The starting design was an antibody Fv modelled against thioredoxin, with loops from both chains gathered around the target's active site.

Target sequence: MKPVNVTDANFQAEVLNSDLPVLVDFWAAWCGPCRMMGPVIDEIAGEYEGKLKVCKMNVDENPNTPTKYGIMSIPTLILFKDGAPVKKLIGFRPKNDIIAELGI

Starting design: VH: EVQLVESGGGLVKPGGSLRLSCAASGFTFKDVGMHWVRQTPEKRLEWVATITPSSGRTYFPDSVKGRFTISRDNAKNSLYLQMNSLRAEDTAVYYCARHAEIDDDPYGSGIDVWGQGTTVTVSS VL: DIVMTQTPLSLSVTPGQPASISCKSSQRLPSYKGITFLNWYLQKPGQSPQLLIYYASNRFSGVPDRFSGSGSGTDFTLKISRVEAEDVGVYYCMQSTNTLLTFGGGTKVEIK

A model of the two together, with the target as the first chain:
């Protein structure tokens, strides 16, 4: 399963209204650590199919949601449960660190 | 060759404002993220602002957030730093800096080119 | 924020002798596929900083092979195998694992 690309327009439906916990990767193409984390996020999406919904949001193309959730640095991961942010990780991490820090 | 030339520094009293400019040449400015970094009199380097290539996002440390604004004009190959509510601790040499575009490097991160710097002195 | 601590604060080196500069981070800088987002810069007297090393160990174009970077986790080292007069200046490490860049406090290298 591939990560779902989300935008300011569909964030409510794809993330906040999801029946599953949602991991959102806030990234941008110019950001080297963000590009390095992309494949790591892809692996998590495949491994956690049915347990965790994985989304990606390009912050250069979508200004409103990152501002609303206080994204002050990228890459940033936010775990959402029941429409609310519950965990925030700032900076690049390999897969096992993400799993451990999010408790997933 | 890549060149970054800062201007606009000077002496200003606490509470004052200054606007710094940076003229860029030798690369496709609109495709590259840009930074401002300052060097204090104690020779410490402190990052103060980042702007994405399209101006879609800006980033600041807590020390300057709400007081400094970064902007760019891609048609003029120019980067700007608006500094408001200046304090003595903002005294520094301010460098314009290019987000790293190292050839054969798929992940470019940090800074590869620095400008010459412009001096800002905040003193009563 | 990730705090970067450099030691020593200054070095006085006899020409032709080695020098070693330490940079320690307040938290682990993760690596992936051999890449750690840690750079070294040299600021020569009267000049702006210039990139020496990226990814902890990769020399930037035109940097002599007497410069080498190493380390992982929290501990990083820049070595100059034989210090020359042109190597005088202040050396800084910097981490860029995210867009909140932080620098070490600097290490001044002088010739005695």

All structures and changes in binding described here were computed, and none was measured. Numbering is sequential along each chain. Binder residues are marked heavy or light, and unmarked residues belong to the target.

Heavy CDR2 and heavy His99 surrounded Trp30, while the tip of heavy CDR3 lay against Gly32, Arg35 and Met36. Light CDR1 covered a hydrophobic patch around Met36 and Phe92, and light CDR3 hydrogen-bonded to Ser73 and Ile74.

The first mutant, heavy Y107D, replaced a tyrosine that rested on Gly32, Arg35 and Met36 and shared a backbone hydrogen bond with Gly32. Relative to the starting baseline, predicted affinity was lowered. The aspartate only grazed Arg35 and was probably too short and polar to replace the tyrosine's packing.

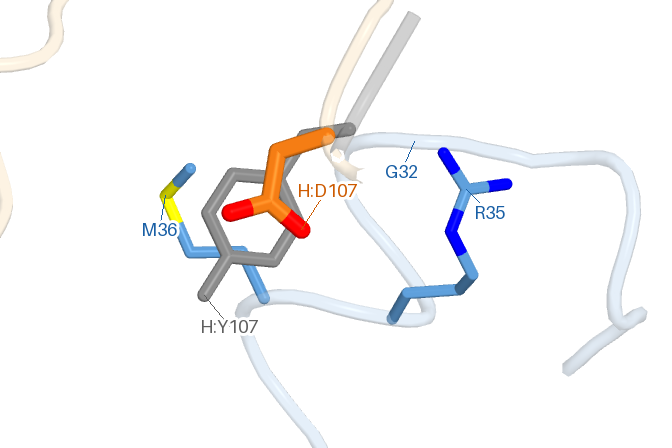
Heavy Y107D, with the old side chain gray, the new one orange, and target Gly32, Arg35 and Met36 blue. Dashes in these pictures mark polar contacts in a single prediction; some don't hold up in repeat predictions, and the text doesn't count them.

Next, heavy P53L was combined with light R28M, Y32F and L100H. The old residues respectively touched Trp30, formed a salt bridge with Asp97, covered Met36, Val40 and Phe92, and met Ser73. Compared with the baseline, this mutant showed a predicted loss of affinity. Light His100 bonded to the Met72 backbone, but the salt bridge and Val40 contact disappeared, perhaps outweighing that gain.

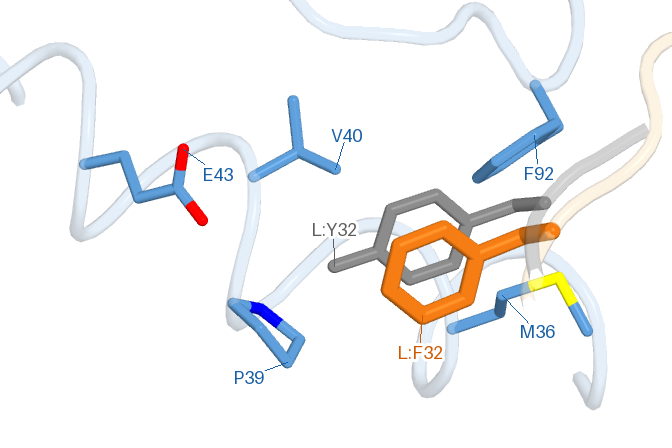
Light Y32F beside target Met36, Val40 and Phe92.

Heavy R57M and light I35L changed an arginine that touched Val59 and hydrogen-bonded to Thr67 and Ile71, and an isoleucine lying on Met36. Computed binding improved, and this mutant became the baseline. Heavy Met57 lay against Val59 and Pro66, light Leu35 stayed on Met36, and heavy Ser54 gained hydrogen bonds to Asp60. A resettled heavy CDR2 may have helped, though neither substitution was tested alone.

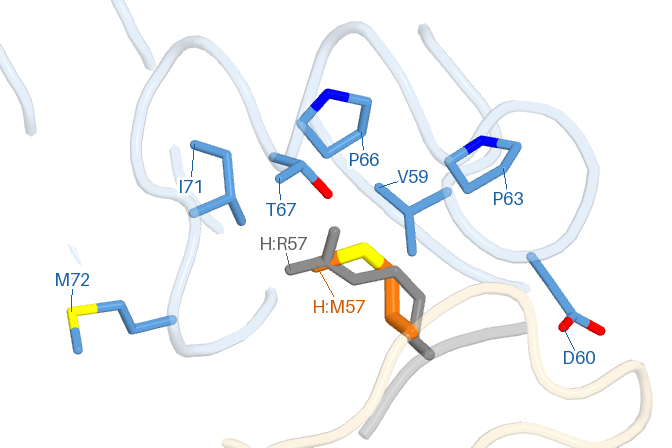
Heavy R57M near target Val59, Pro66, Thr67 and Ile71.

Heavy G33V, T52V and M57R then came with light N98Q. Beforehand, the glycine skimmed Trp30, the threonine touched Trp30 and bonded to Asp60, the methionine met Val59 and Pro66, and the asparagine brushed Ser73 and its surroundings. Following these substitutions, the target was predicted to be bound better, so all were carried forward. Both valines contacted Trp30, heavy Arg57 touched Val59, light Gln98 hydrogen-bonded to Ser73, and heavy Glu101 gained a salt bridge with Arg35. Fuller hydrophobic enclosure of the tryptophan plausibly contributed, but no single substitution could be credited.

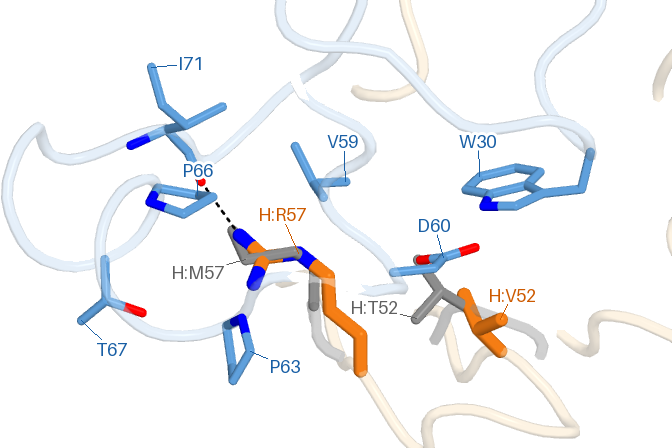
Heavy M57R and T52V near target Trp30, Val59 and Asp60.

Another mutant joined heavy H99I and E101A to light R28N and T99F. The histidine had bonded to the Trp30 backbone, the charged residues had paired with Arg35 and Asp97, and the threonine had bonded to Ser73 and Ile74. The computed verdict was strongly detrimental. Both salt bridges vanished, as did the side-chain hydrogen bonds of the histidine and threonine. Their hydrophobic replacements still packed, which apparently could not make up for the lost polar contacts.

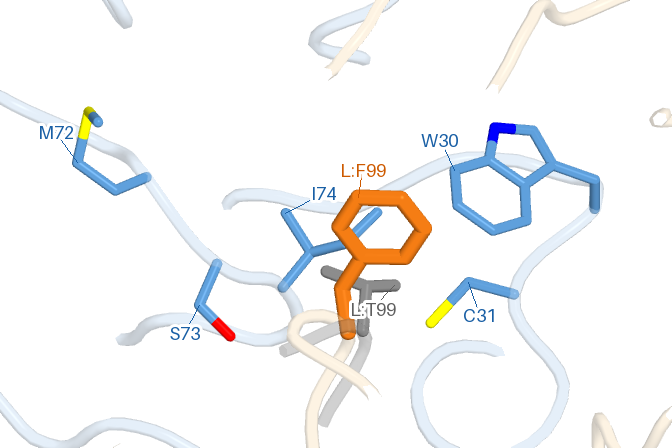
Light T99F beside target Trp30, Ser73 and Ile74.

Heavy V52L and Y59F altered residues that both touched Trp30, the valine also meeting Asp60. With these in place, the target was predicted to be engaged far worse than by the baseline. The leucine kept the same partners, but the phenylalanine left Trp30 for Met72 and Ser73. Even conservative substitutions may therefore have upset the fit around the tryptophan.

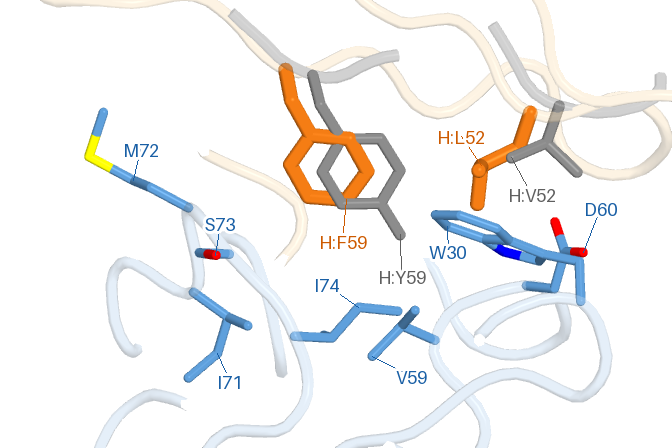
Heavy Y59F and V52L near target Trp30, Asp60, Met72 and Ser73.

Heavy E101P alone replaced the glutamate paired with Arg35. Modelled affinity was lowered sharply. The proline made no lasting contact, and heavy His99 and heavy Ser109 lost interactions with Trp30 and Gly32. Because proline restricts the backbone, it may have distorted heavy CDR3 as well as removing a charge.

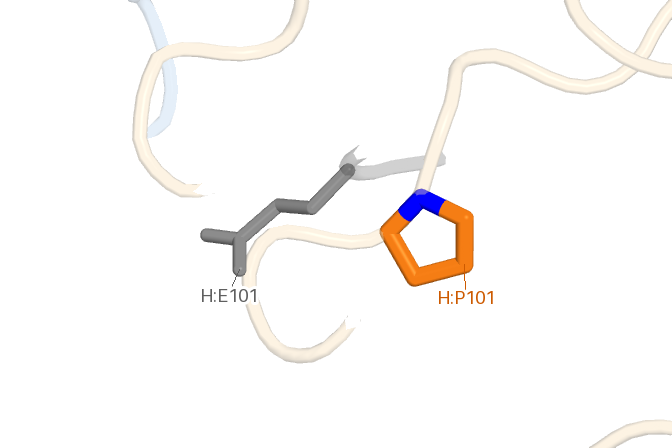
Heavy E101P, with the old binder laid onto the new pose and no target residue close enough to draw.

Heavy Y107R accompanied light F37L, S96K and L100I. The tyrosine had touched Arg35 and Met36, and the phenylalanine Gly32, Pro33, Met36 and Phe92; the serine had grazed Pro33, and the leucine's backbone had bonded to Ser73. Against the baseline, this mutant showed a large loss of predicted affinity. Light Leu37 missed Gly32, and light Ile100 touched Ser73 without the bond. Heavy Arg107 kept its packing but placed positive charge beside Arg35, a possible further cost.

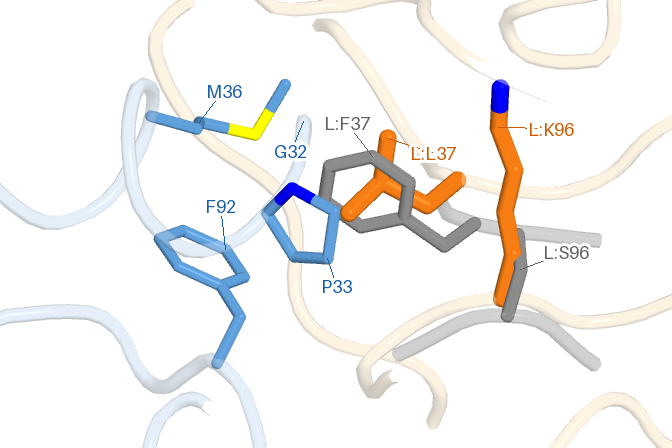
Light F37L and S96K near target Gly32, Pro33, Met36 and Phe92.

Heavy S55T added a methyl group to a serine resting against Asp60. Predicted binding persisted essentially unchanged, and the baseline was kept. The threonine gained a hydrogen bond to the Asp60 backbone, which may merely have replaced a bond to water.

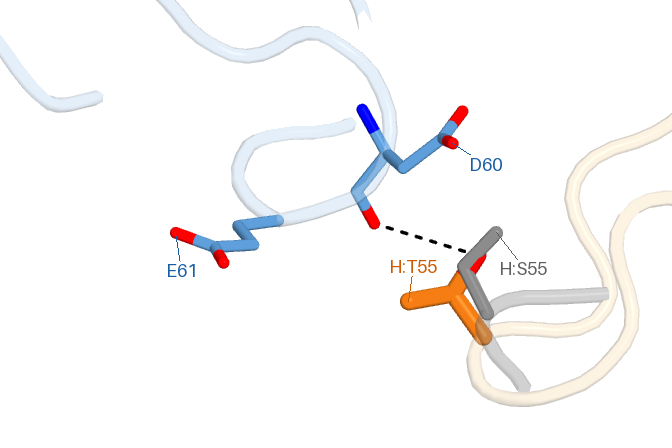
Heavy S55T beside target Asp60 and Glu61.

Light L35I restored the original isoleucine where leucine touched Met36. Following this substitution, the target was expected to be bound better, making this the new baseline. The isoleucine also touched only Met36, so local contacts did not explain the gain. Elsewhere, heavy Arg57 and heavy Tyr59 picked up Asp60, while heavy Glu101 lost its salt bridge, suggesting that this pairing was dispensable.

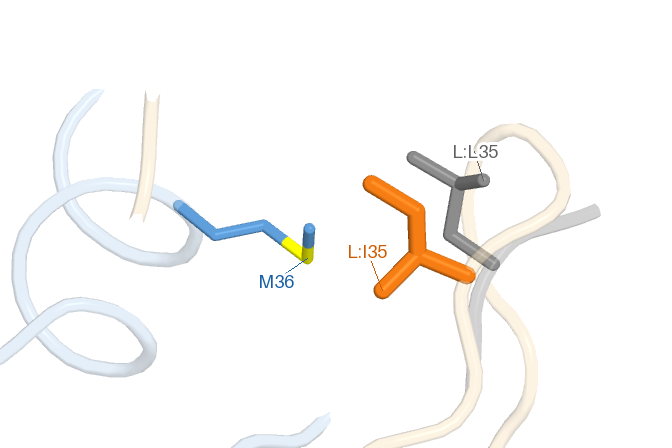
Light L35I beside target Met36.

Light Y32F and T99I each removed a hydroxyl. The tyrosine had covered Met36, Val40, Phe92 and Pro94, while the threonine had touched Trp30 and Cys31 and bonded to Ser73 and Ile74. The modelled verdict was severely detrimental. Light Phe32 lost Pro94, and light Ile99 kept only its backbone bond to Ile74 among the hydrogen bonds. The threonine hydroxyl probably helped anchor this loop, although its effect was not isolated.

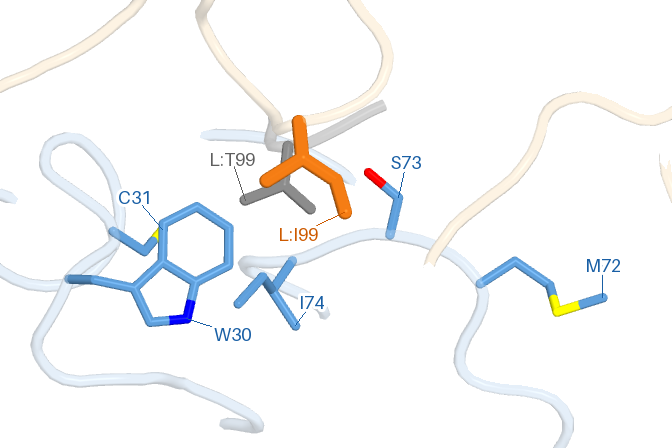
Light T99I beside target Trp30, Cys31, Ser73 and Ile74.

Heavy Y107S was tried with light K33N, Q98Y and T99H. The lysine had no stable partner, but the tyrosine had covered Gly32, Arg35 and Met36, the glutamine had met Ser73 and Ile90, and the threonine had held Ser73 and Ile74. With these in place, predicted engagement was far worse. The mutant could not be placed reliably on the target, leaving its contacts unknown; bulky rings may have crowded light CDR3.

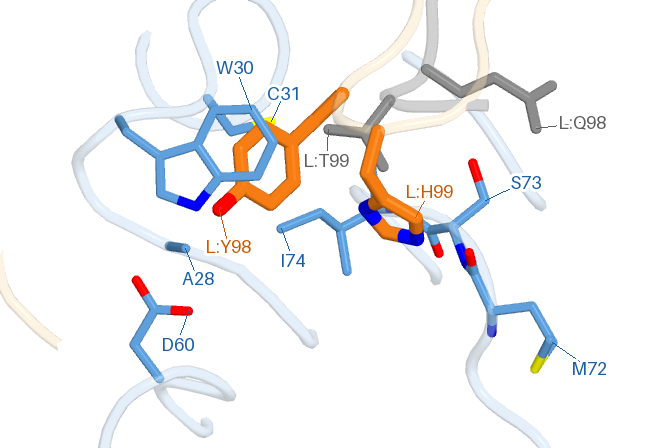
Light T99H and Q98Y laid onto the earlier design's pose, near target Trp30, Ser73 and Ile74.

Light F37P replaced a ring spanning Pro33, Met36 and Phe92. Relative to the baseline, computed affinity was greatly lowered. The proline scarcely reached Met36, probably leaving the hydrophobic patch poorly covered and perhaps straining the backbone.

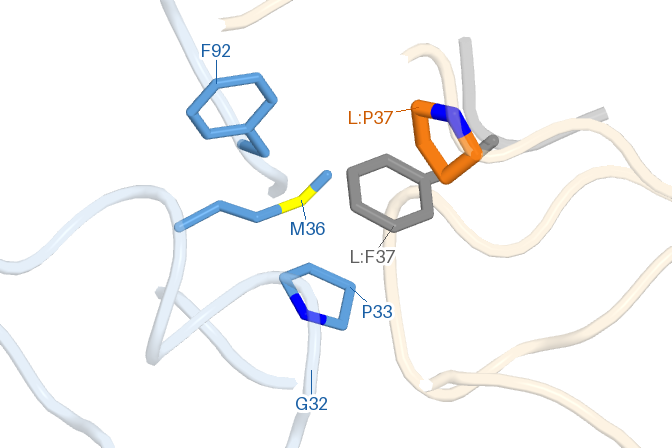
Light F37P near target Pro33, Met36 and Phe92.

Heavy T50D and Y107H changed a threonine against Trp30 and the tyrosine over Gly32, Arg35 and Met36. In comparison with the baseline, this mutant showed a steep predicted loss of affinity. The aspartate hardly met Trp30, and the histidine found no stable contact. Lost packing and a charge beside the tryptophan were both plausible causes.

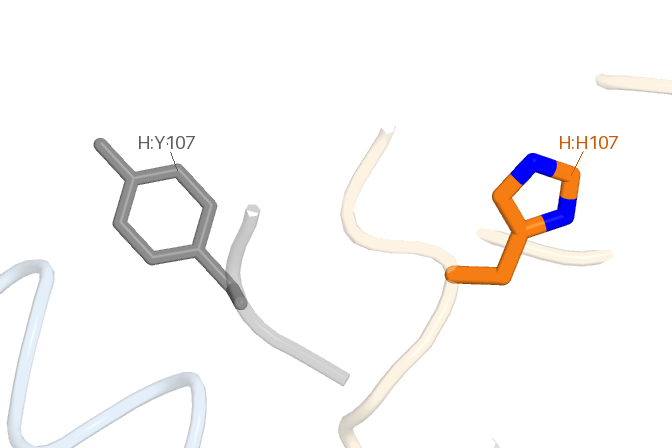
Heavy Y107H, with the old binder laid onto the new pose and no target residue near enough to show.

Heavy Y107F removed only the hydroxyl from that same tyrosine on Gly32, Arg35 and Met36. Computed binding deteriorated. The phenylalanine retained the packing and the backbone bond to Arg35, so the contacts offered no explanation.

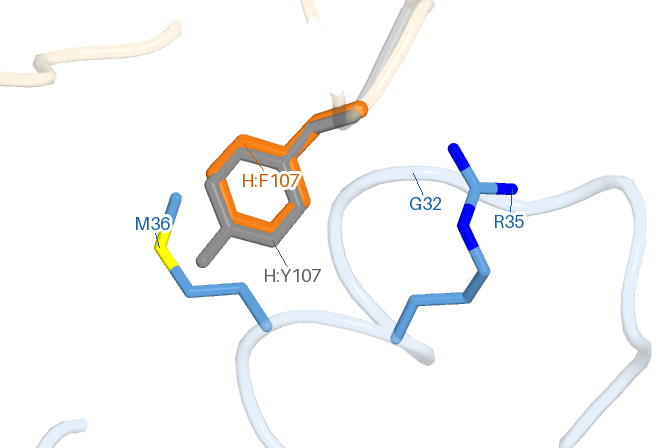
Heavy Y107F beside target Gly32, Arg35 and Met36.

The best design was thus the baseline established by light L35I, predicted to bind far better than the start and with a confidently modelled interface. Since heavy Arg57 and light Ile35 had both returned, it differed only by heavy G33V, heavy T52V and light N98Q.

Final design: VH: EVQLVESGGGLVKPGGSLRLSCAASGFTFKDVVMHWVRQTPEKRLEWVATIVPSSGRTYFPDSVKGRFTISRDNAKNSLYLQMNSLRAEDTAVYYCARHAEIDDDPYGSGIDVWGQGTTVTVSS VL: DIVMTQTPLSLSVTPGQPASISCKSSQRLPSYKGITFLNWYLQKPGQSPQLLIYYASNRFSGVPDRFSGSGSGTDFTLKISRVEAEDVGVYYCMQSTQTLLTFGGGTKVEIK

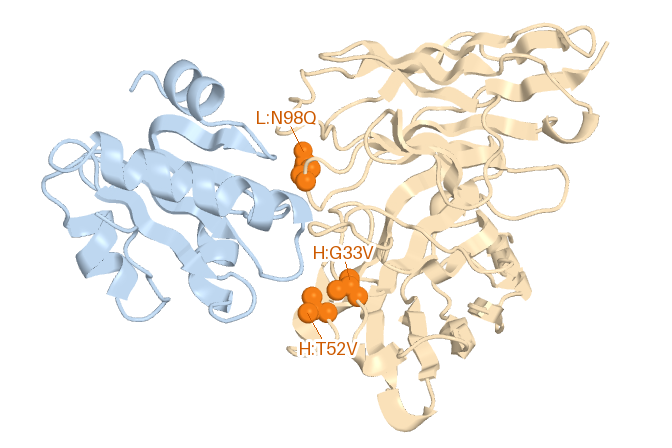
The final complex, with the target pale blue, the binder pale orange and side chains that differ from the start as orange spheres.

Against this target, the predictions favored enclosing Trp30 with compact, uncharged side chains at heavy positions 33, 50 and 52, alongside heavy Tyr59 and heavy His99. The surface around Met36 and Phe92 was best covered by aromatic light Tyr32 and light Phe37, branched light Ile35, and specifically tyrosine at heavy position 107. Elsewhere they favored polar partners: light Gln98 and light Thr99 along Ser73 and Ile74, heavy Arg57 at Asp60, and light Arg28 at Asp97. They disfavored proline at heavy 101 or light 37 and, in combined mutants, acidic charge beside Trp30 or larger side chains at light 99.